The target was a Knr4/Smi1-like domain-containing protein from Bacillales.

Target sequence: MDFTKLNIHEKNDNAEELEILEVEKEMGGKLPALYKMILRRMNGFLLDEGVSLYGTEDICERNSTWEVSIYAQGYIAIGDDSGGTVLLMVFEENATTVIGVDAGDMDPLNGVTIAFDIAEWIEKGCQMTY

Starting binder sequence: SVKEVKRLQRRLRFYANRIKFFKGKLAEDPNNKHAQRMYSIHTEKFAITFEELKAEIIKVGLEGELPKAQAIKDTI

Predicted starting complex, target first:
Amino acid sequence: MDFTKLNIHEKNDNAEELEILEVEKEMGGKLPALYKMILRRMNGFLLDEGVSLYGTEDICERNSTWEVSIYAQGYIAIGDDSGGTVLLMVFEENATTVIGVDAGDMDPLNGVTIAFDIAEWIEKGCQMTY
Amino acid sequence: SVKEVKRLQRRLRFYANRIKFFKGKLAEDPNNKHAQRMYSIHTEKFAITFEELKAEIIKVGLEGELPKAQAIKDTI
Repeated sequence: MDFTKLNIHEKNDNAEELEILEVEKEMGGKLPALYKMILRRMNGFLLDEGVSLYGTEDICERNSTWEVSIYAQGYIAIGDDSGGTVLLMVFEENATTVIGVDAGDMDPLNGVTIAFDIAEWIEKGCQMTY
Repeated sequence: SVKEVKRLQRRLRFYANRIKFFKGKLAEDPNNKHAQRMYSIHTEKFAITFEELKAEIIKVGLEGELPKAQAIKDTI
């Protein structure tokens, strides 16, 4: 996986397997495999443009604070744009698609597809579709 | 630890930004229930995190960071 197109403002070192397993235990489900692949290379980041991917230190707290289980049941928030968009994936191991939803309502049915594959989205520089 | 101070600062900035975002949503529609809830939960978590950050700053001897934390609070 190639990260060279990202304008990284902040990043964390790669996630350990135990950190990932603790997230899955706390959240009661398997994280998307492609999201875990990203975490093993870079455990969350913030780009200069404001796009953020949550790491293992933050994702449980972010999902709790956003109340994703209430407003976007069956989804997990994996990032946001530091503005009005929250980035969701279906909370299943085989999920690949990144969906952007309005932070003001969190409804996946009103969301837009940001990328069909999160790994490709990363490699293309985390470009947003507004 | 310095690492813990940085983590708490990251969270404090996140909560502050969201408080301001949802304050704007409530200015547009004061009856927006989602925005009311999000404003409330982020405000509560900000207050807790602010106290934790001040305590950690003092514990590790980074008192010069206290005015920066207060400046973030003054924006909300």

All structures and binding outcomes described here were predicted by computation, not measured in an assay.

The first variant changed Y to F at position 15 and F to V at position 22, both in the binder's first helix. Computed binding went down sharply. In the starting design, Y15 had lain against target E61 and hydrogen-bonded to it, while F22 had rested on target W66 and A103. The variant could not be placed reliably on the target. Losing the tyrosine hydroxyl, the aromatic bulk at position 22, or both may have been responsible.

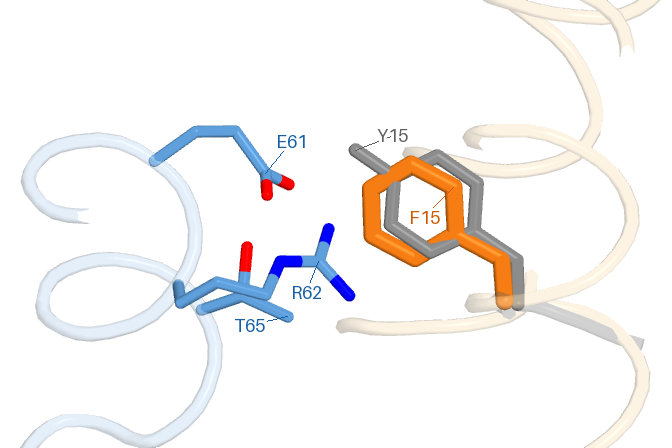
Y to F at position 15 is overlaid on the earlier pose near target E61, R62 and T65, with the old side chain gray, the new one orange and target residues blue. In every panel, a dashed line is a polar contact in that particular model; some don't hold up in repeat predictions, and the text doesn't count them.

Again from the starting design, a variant combined R to F at position 13, R to L at position 37 and K to R at position 45. It was far inferior by the score. Binder R13 had only grazed target E10, but in the second helix R37 and K45 had formed salt bridges with target E67 and E61, respectively, and K45 had hydrogen-bonded to target T65. Leucine cannot pair with an acid, though without a dependable pose no single edit could be blamed.

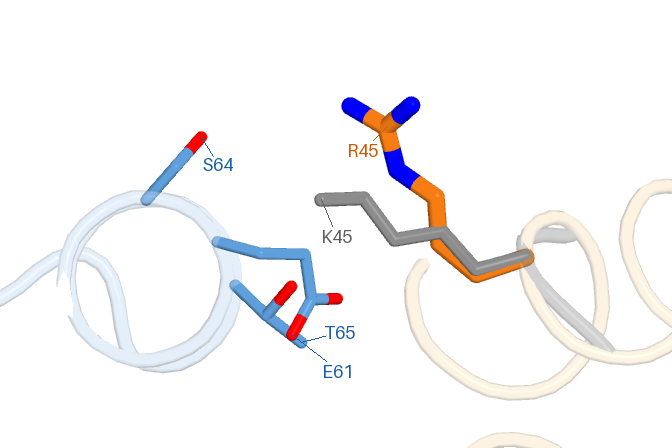
K to R at position 45 is overlaid on the earlier pose beside target E61, S64 and T65.

Changing K to R at position 3 and R to K at position 10, in the first helix, was computed to be strongly unfavorable. Binder R10 had formed salt bridges with target E57 and D58, whereas K10 merely brushed target E10. Position 3 lost its faint contact with target E57. Both edits preserved charge, suggesting that side-chain shape and reach also mattered along this acidic patch.

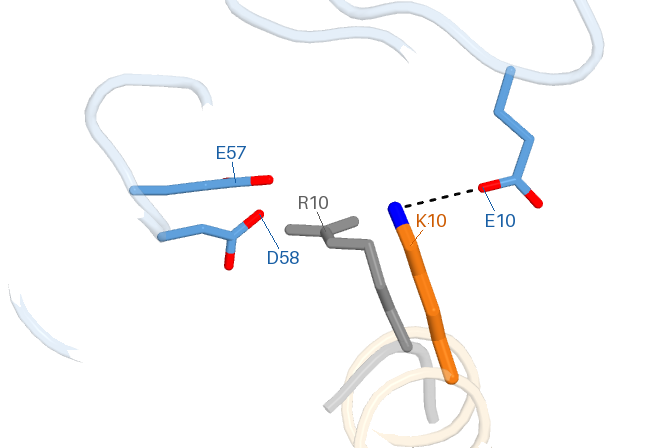
R to K at position 10 is shown with target E10, E57 and D58.

The next variant carried R to M at position 10, F to P at position 14 and F to P at position 22. Computed binding fell steeply, and no trustworthy complex emerged. The edits removed the charge facing target E57 and D58, the ring against target R62 and W66, and the ring against target W66 and A103. Proline also lacks the backbone hydrogen-bond donor that helices use, so the first helix may have been distorted.

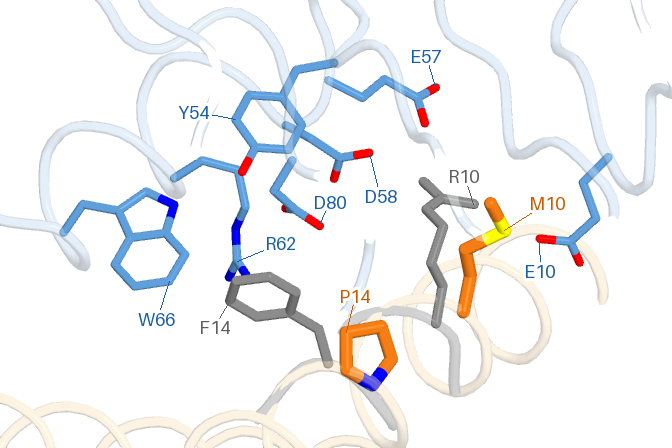
R to M at position 10 and F to P at position 14 are overlaid on the earlier pose near target E57, D58, R62 and W66.

Pairing R to K at position 10 with F to K at position 22 gave a variant far inferior by the score. Its placement on the target was uncertain. Lysine may have been a poor substitute for arginine's broad guanidinium group beside target E57 and D58, and at position 22 it put a charge where a ring had met nonpolar target W66 and A103. The starting design remained the best design so far.

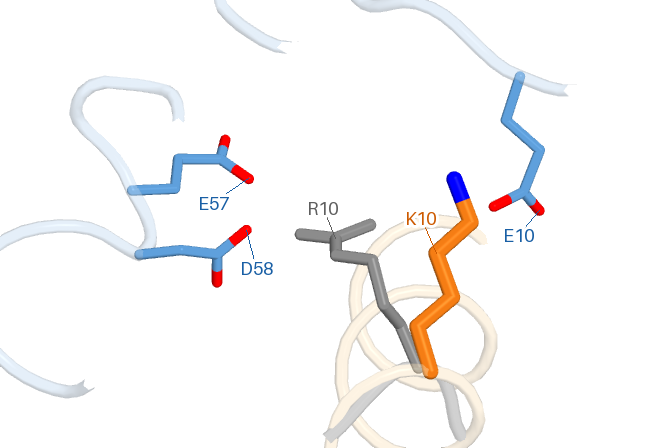
R to K at position 10 is overlaid on the earlier pose with target E10, E57 and D58.

With E to K at position 4 and R to H at position 11, both in the first helix, computed binding went up. Binder R11 had formed a salt bridge with target D58 and a hydrogen bond to the backbone of target E57. H11 instead hydrogen-bonded to D58, while still leaning on target E61. Position 4 had no persistent contact before or after. The compact histidine may have fitted better, or K4 may have complemented the acidic surface from a distance. Both edits were carried forward.

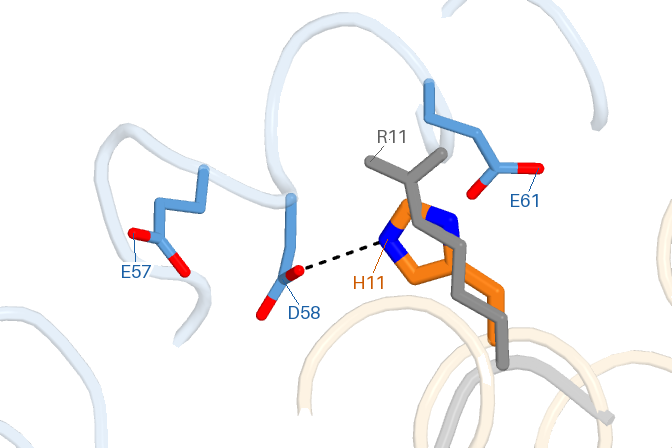
R to H at position 11 is shown with target E57, D58 and E61.

On this new background, Y to W at position 15 and F to K at position 21 were together computed to be highly unfavorable. Binder Y15 had hydrogen-bonded to target E61, and F21 had covered target G83, G84 and A103. No reliable pose was found. Tryptophan may have been too bulky to replace tyrosine, and lysine probably suited those small loop residues less well than a flat ring did.

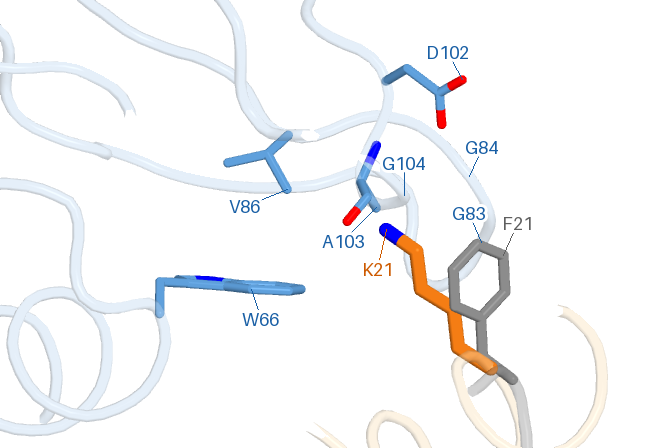
F to K at position 21 is overlaid on the earlier pose near target G83, G84 and A103.

A variant with only K to R at position 3 was inferior by the score to the best design so far. Near the start of the first helix, K3 had formed a salt bridge with target E57. R3 kept it, settled against that residue and also paired with target E19. These richer contacts did not explain the decline, and the variant was set aside.

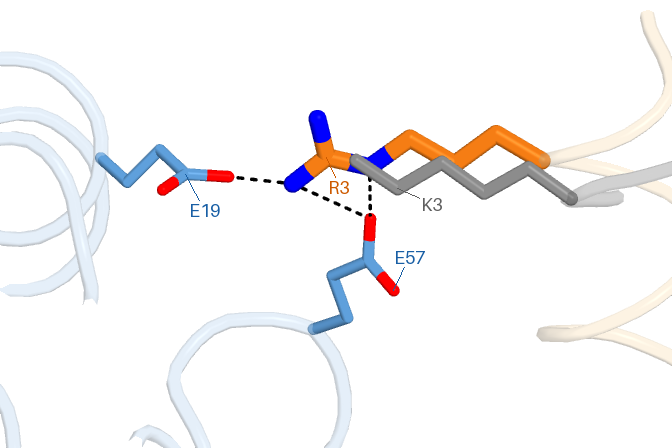
K to R at position 3 is shown with target E19 and E57.

Another variant brought together F to Y at position 22, N to D at position 32 and H to D at position 34. Computed binding dropped a long way. In the second helix, H34 had touched target Y71, G104, D105 and M106 and hydrogen-bonded to the backbone of target A103; D34 retained only G104. Binder Y22 scarcely reached target W66 and A103, and loop position 32 lost its light touch on G104. Binder F21 also left A103, and binder M38 left target E67. Added negative charge near target D105, the new hydroxyl, or both may have loosened this end of the interface.

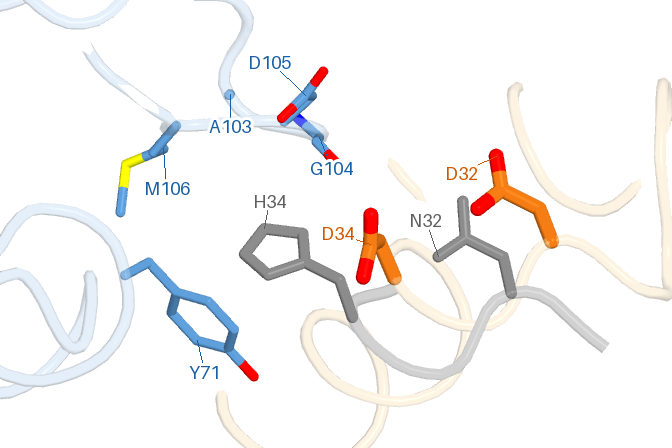
H to D at position 34 and N to D at position 32 are shown with target Y71, A103, G104, D105 and M106.

The single edit R to Y at position 10 was computed to be unfavorable. Salt bridges with target E57 and D58 gave way to glancing contacts with target S52, D58 and R62. Binder R7 took over the pairing with those acids, and binder H11 gained a hydrogen bond to R62 but left target E61. Binder R18 and F21 both lost contact with target G83. The rearrangement apparently did not make up for the missing arginine.

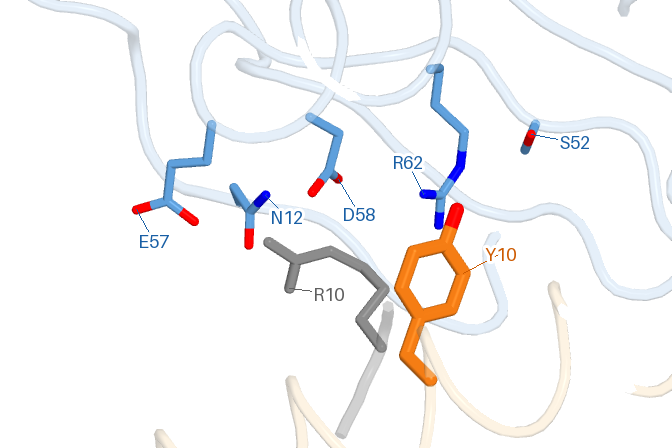
R to Y at position 10 is shown with target S52, E57, D58 and R62.

Next came K to D at position 3, R to K at position 10 and M to W at position 38. By the score, this variant was far inferior, and its binding mode was unresolved. Aspartate placed a like charge where K3 had paired with target E57, and the arginine serving target E57 and D58 was gone. In the second helix, tryptophan may have crowded the space M38 had filled against target W66 and E67. These effects could not be separated.

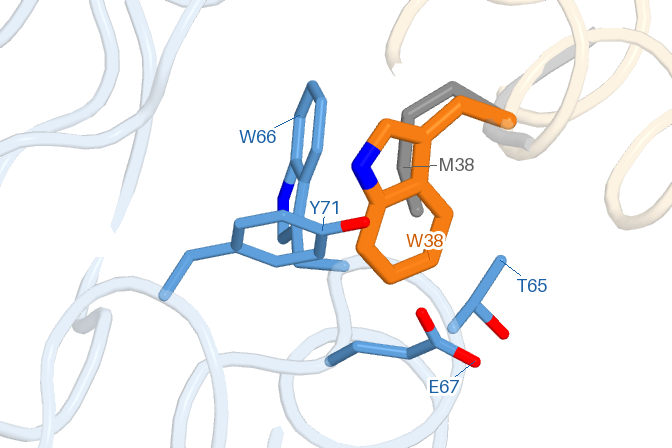
M to W at position 38 is overlaid on the earlier pose near target T65, W66, E67 and Y71.

Changing R to D at position 18, in the first helix, made computed binding go up. R18 had rested on target W66 and hydrogen-bonded to the backbone of target S82 and G83. D18 stayed against W66 and formed a salt bridge with target R62. Elsewhere, binder F14 reached target Y54 and binder K25 paired with target D102, while binder F21 and H34 shed some loop contacts. The likely lesson was that local charge mattered: even on a largely acidic surface, R62 favored an acidic partner. This variant became the best design so far.

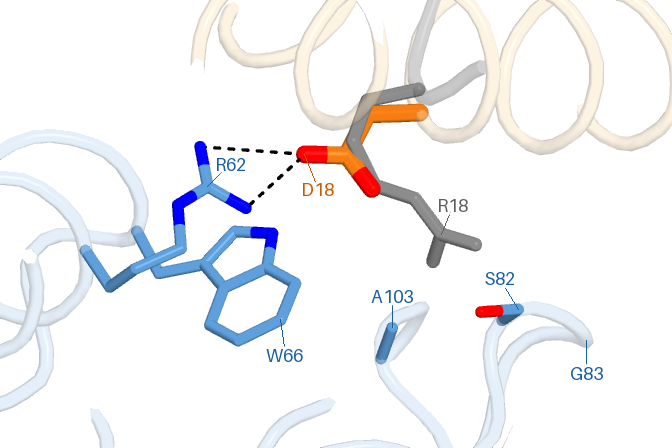
R to D at position 18 is shown with target R62, W66, S82 and G83.

From there, R to M at position 10 with F to H at position 14 was inferior by the score. M10 still touched target D58 but could not form salt bridges, although binder R7 picked up one with target E57. H14 kept the ring contacts with target Y54 and R62 and hydrogen-bonded to D58, while binder H11 shifted its hydrogen bond from D58 to the E57 backbone. The lost charge or the more polar ring could have accounted for the decline.

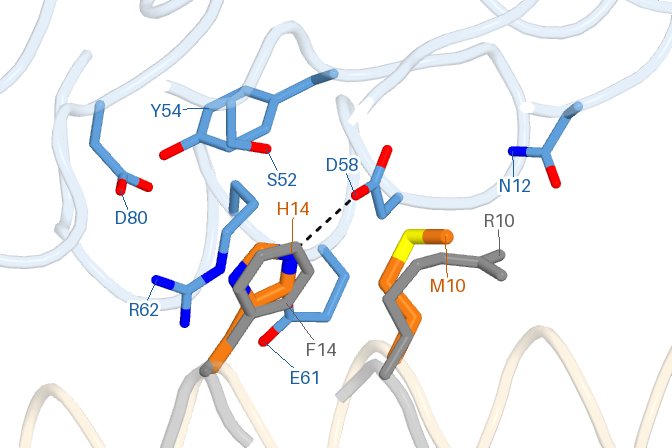
F to H at position 14 and R to M at position 10 are shown with target Y54, D58 and R62.

When F to L at position 14 was combined with D to K at position 18, computed binding went down markedly. F14 had spanned target Y54, D58 and R62, but the smaller leucine reached only R62. K18 remained on target W66 and paired with target D80 in place of R62. Binder K3 and R7 lost contacts with target E57, and binder H11 with target E61, suggesting that the first helix sat less well.

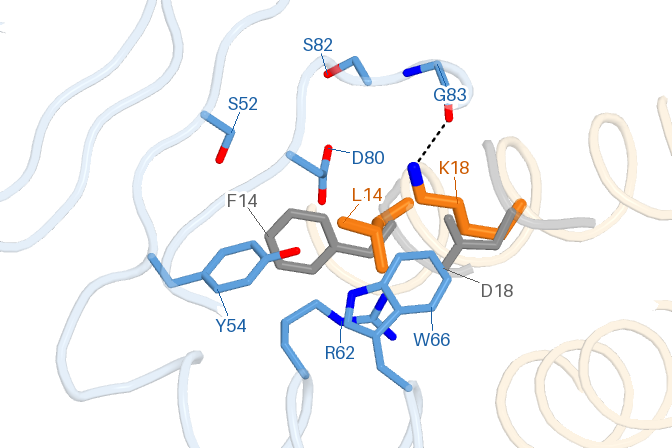
D to K at position 18 and F to L at position 14 are shown with target Y54, R62, W66 and D80.

A variant with R to S at position 10, D to G at position 18 and F to N at position 22 was computed to be very unfavorable. S10 hydrogen-bonded to target R62 instead of pairing with target E57 and D58. G18 gave up target R62 and W66, N22 gave up target A103, and binder F14 shifted from target Y54 and D58 toward T65 and W66. The smaller residues probably left too little to grip the surface, and glycine may also have weakened the helix.

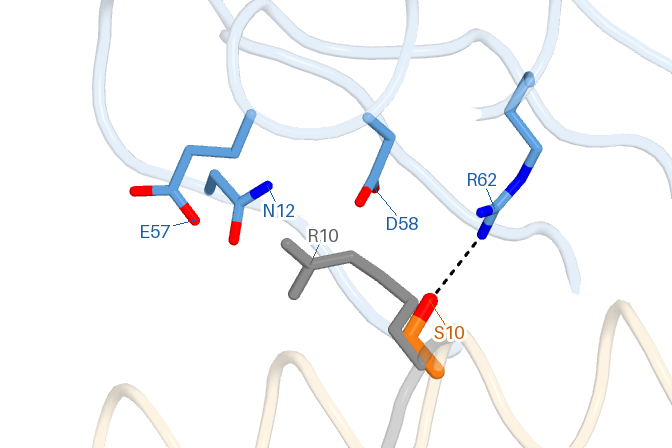
R to S at position 10 is shown with target N12, E57, D58 and R62.

The edit P to A at position 30 left computed binding essentially unchanged. This position lay in the loop between the binder's helices, and neither residue made lasting contact with the target, which probably explained the indifference. The best design so far kept its proline.

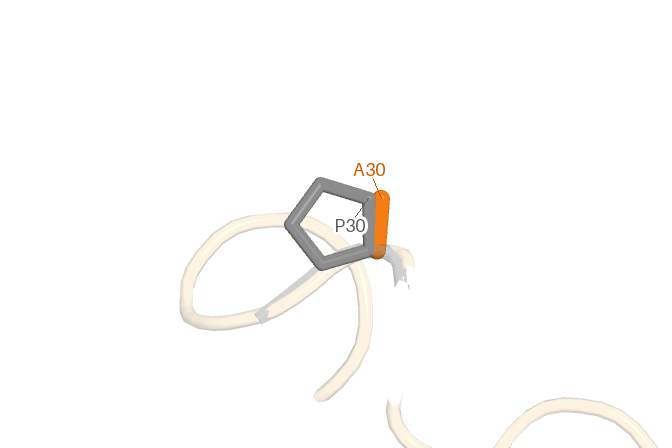
P to A at position 30 is shown with no target residue near enough to draw.

With K to R at position 3, N to I at position 17 and N to D at position 32, the variant was superior by the score, and all three edits were kept. R3 retained the salt bridge with target E57, lay against it and also paired with target E19. In the first helix, I17 sat against target S82, which N17 had only skimmed. Loop position 32 had no stable contact in either form. Because R3 alone had been unfavorable on an earlier background, isoleucine's closer fit was a plausible source of the gain, but no variant isolated it.

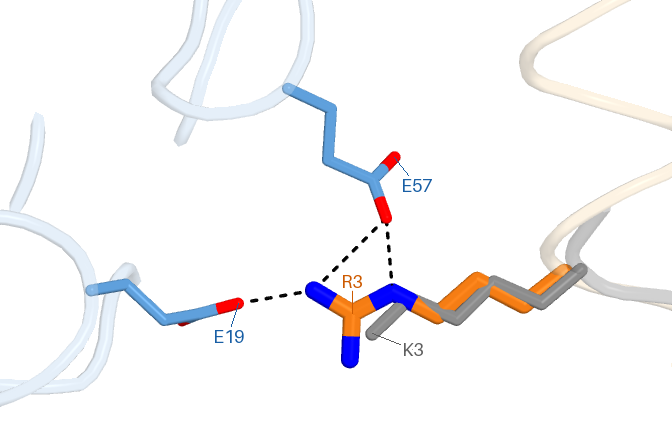
K to R at position 3 is shown beside target E19 and E57.

That variant was the best overall, with computed binding far above that of the starting design. It carried K to R at position 3, E to K at position 4, R to H at position 11, N to I at position 17, R to D at position 18 and N to D at position 32, and its interface was predicted with confidence.

Final binder sequence: SVRKVKRLQRHLRFYAIDIKFFKGKLAEDPNDKHAQRMYSIHTEKFAITFEELKAEIIKVGLEGELPKAQAIKDTI

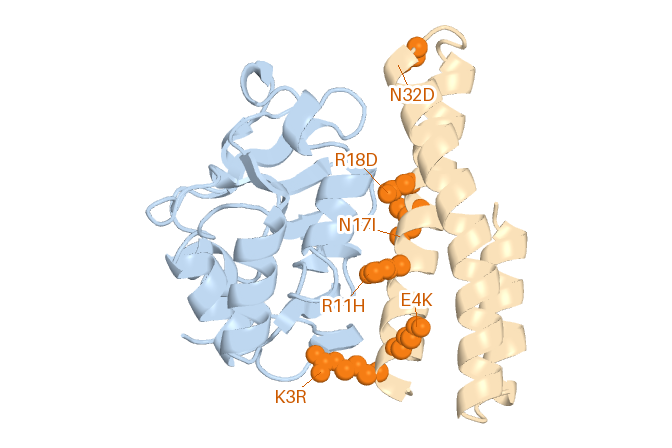
The whole final complex is shown with the target pale blue, the binder pale orange and the side chains that differ from the start as orange spheres.

Against this target, the predictions favored a first helix that matched charge locally. The clearest evidence, from single edits, supported arginine at binder position 10, facing target E57 and D58, and aspartate at position 18, facing target R62. The best design also kept aromatic rings along that helix: F14 on target Y54 and R62, Y15 hydrogen-bonded to target E61, and F21 and F22 over the target's small loop residues around G84 and A103. Binder H11 near target D58 and binder I17 on target S82 were favored as parts of combined edits. In the second helix, H34 met target Y71 and G104, R37 paired with target E67, M38 supplied a flexible nonpolar chain against target W66, and H42 and K45 met target T65.

The predictions disfavored replacing binder R10 in every variant that did so, even with lysine. They also went against variants with helical prolines, altered aromatic positions, an acid at position 34, leucine at 37 or tryptophan at 38, although each of those edits came with others. Extra contacts alone did not guarantee better computed binding.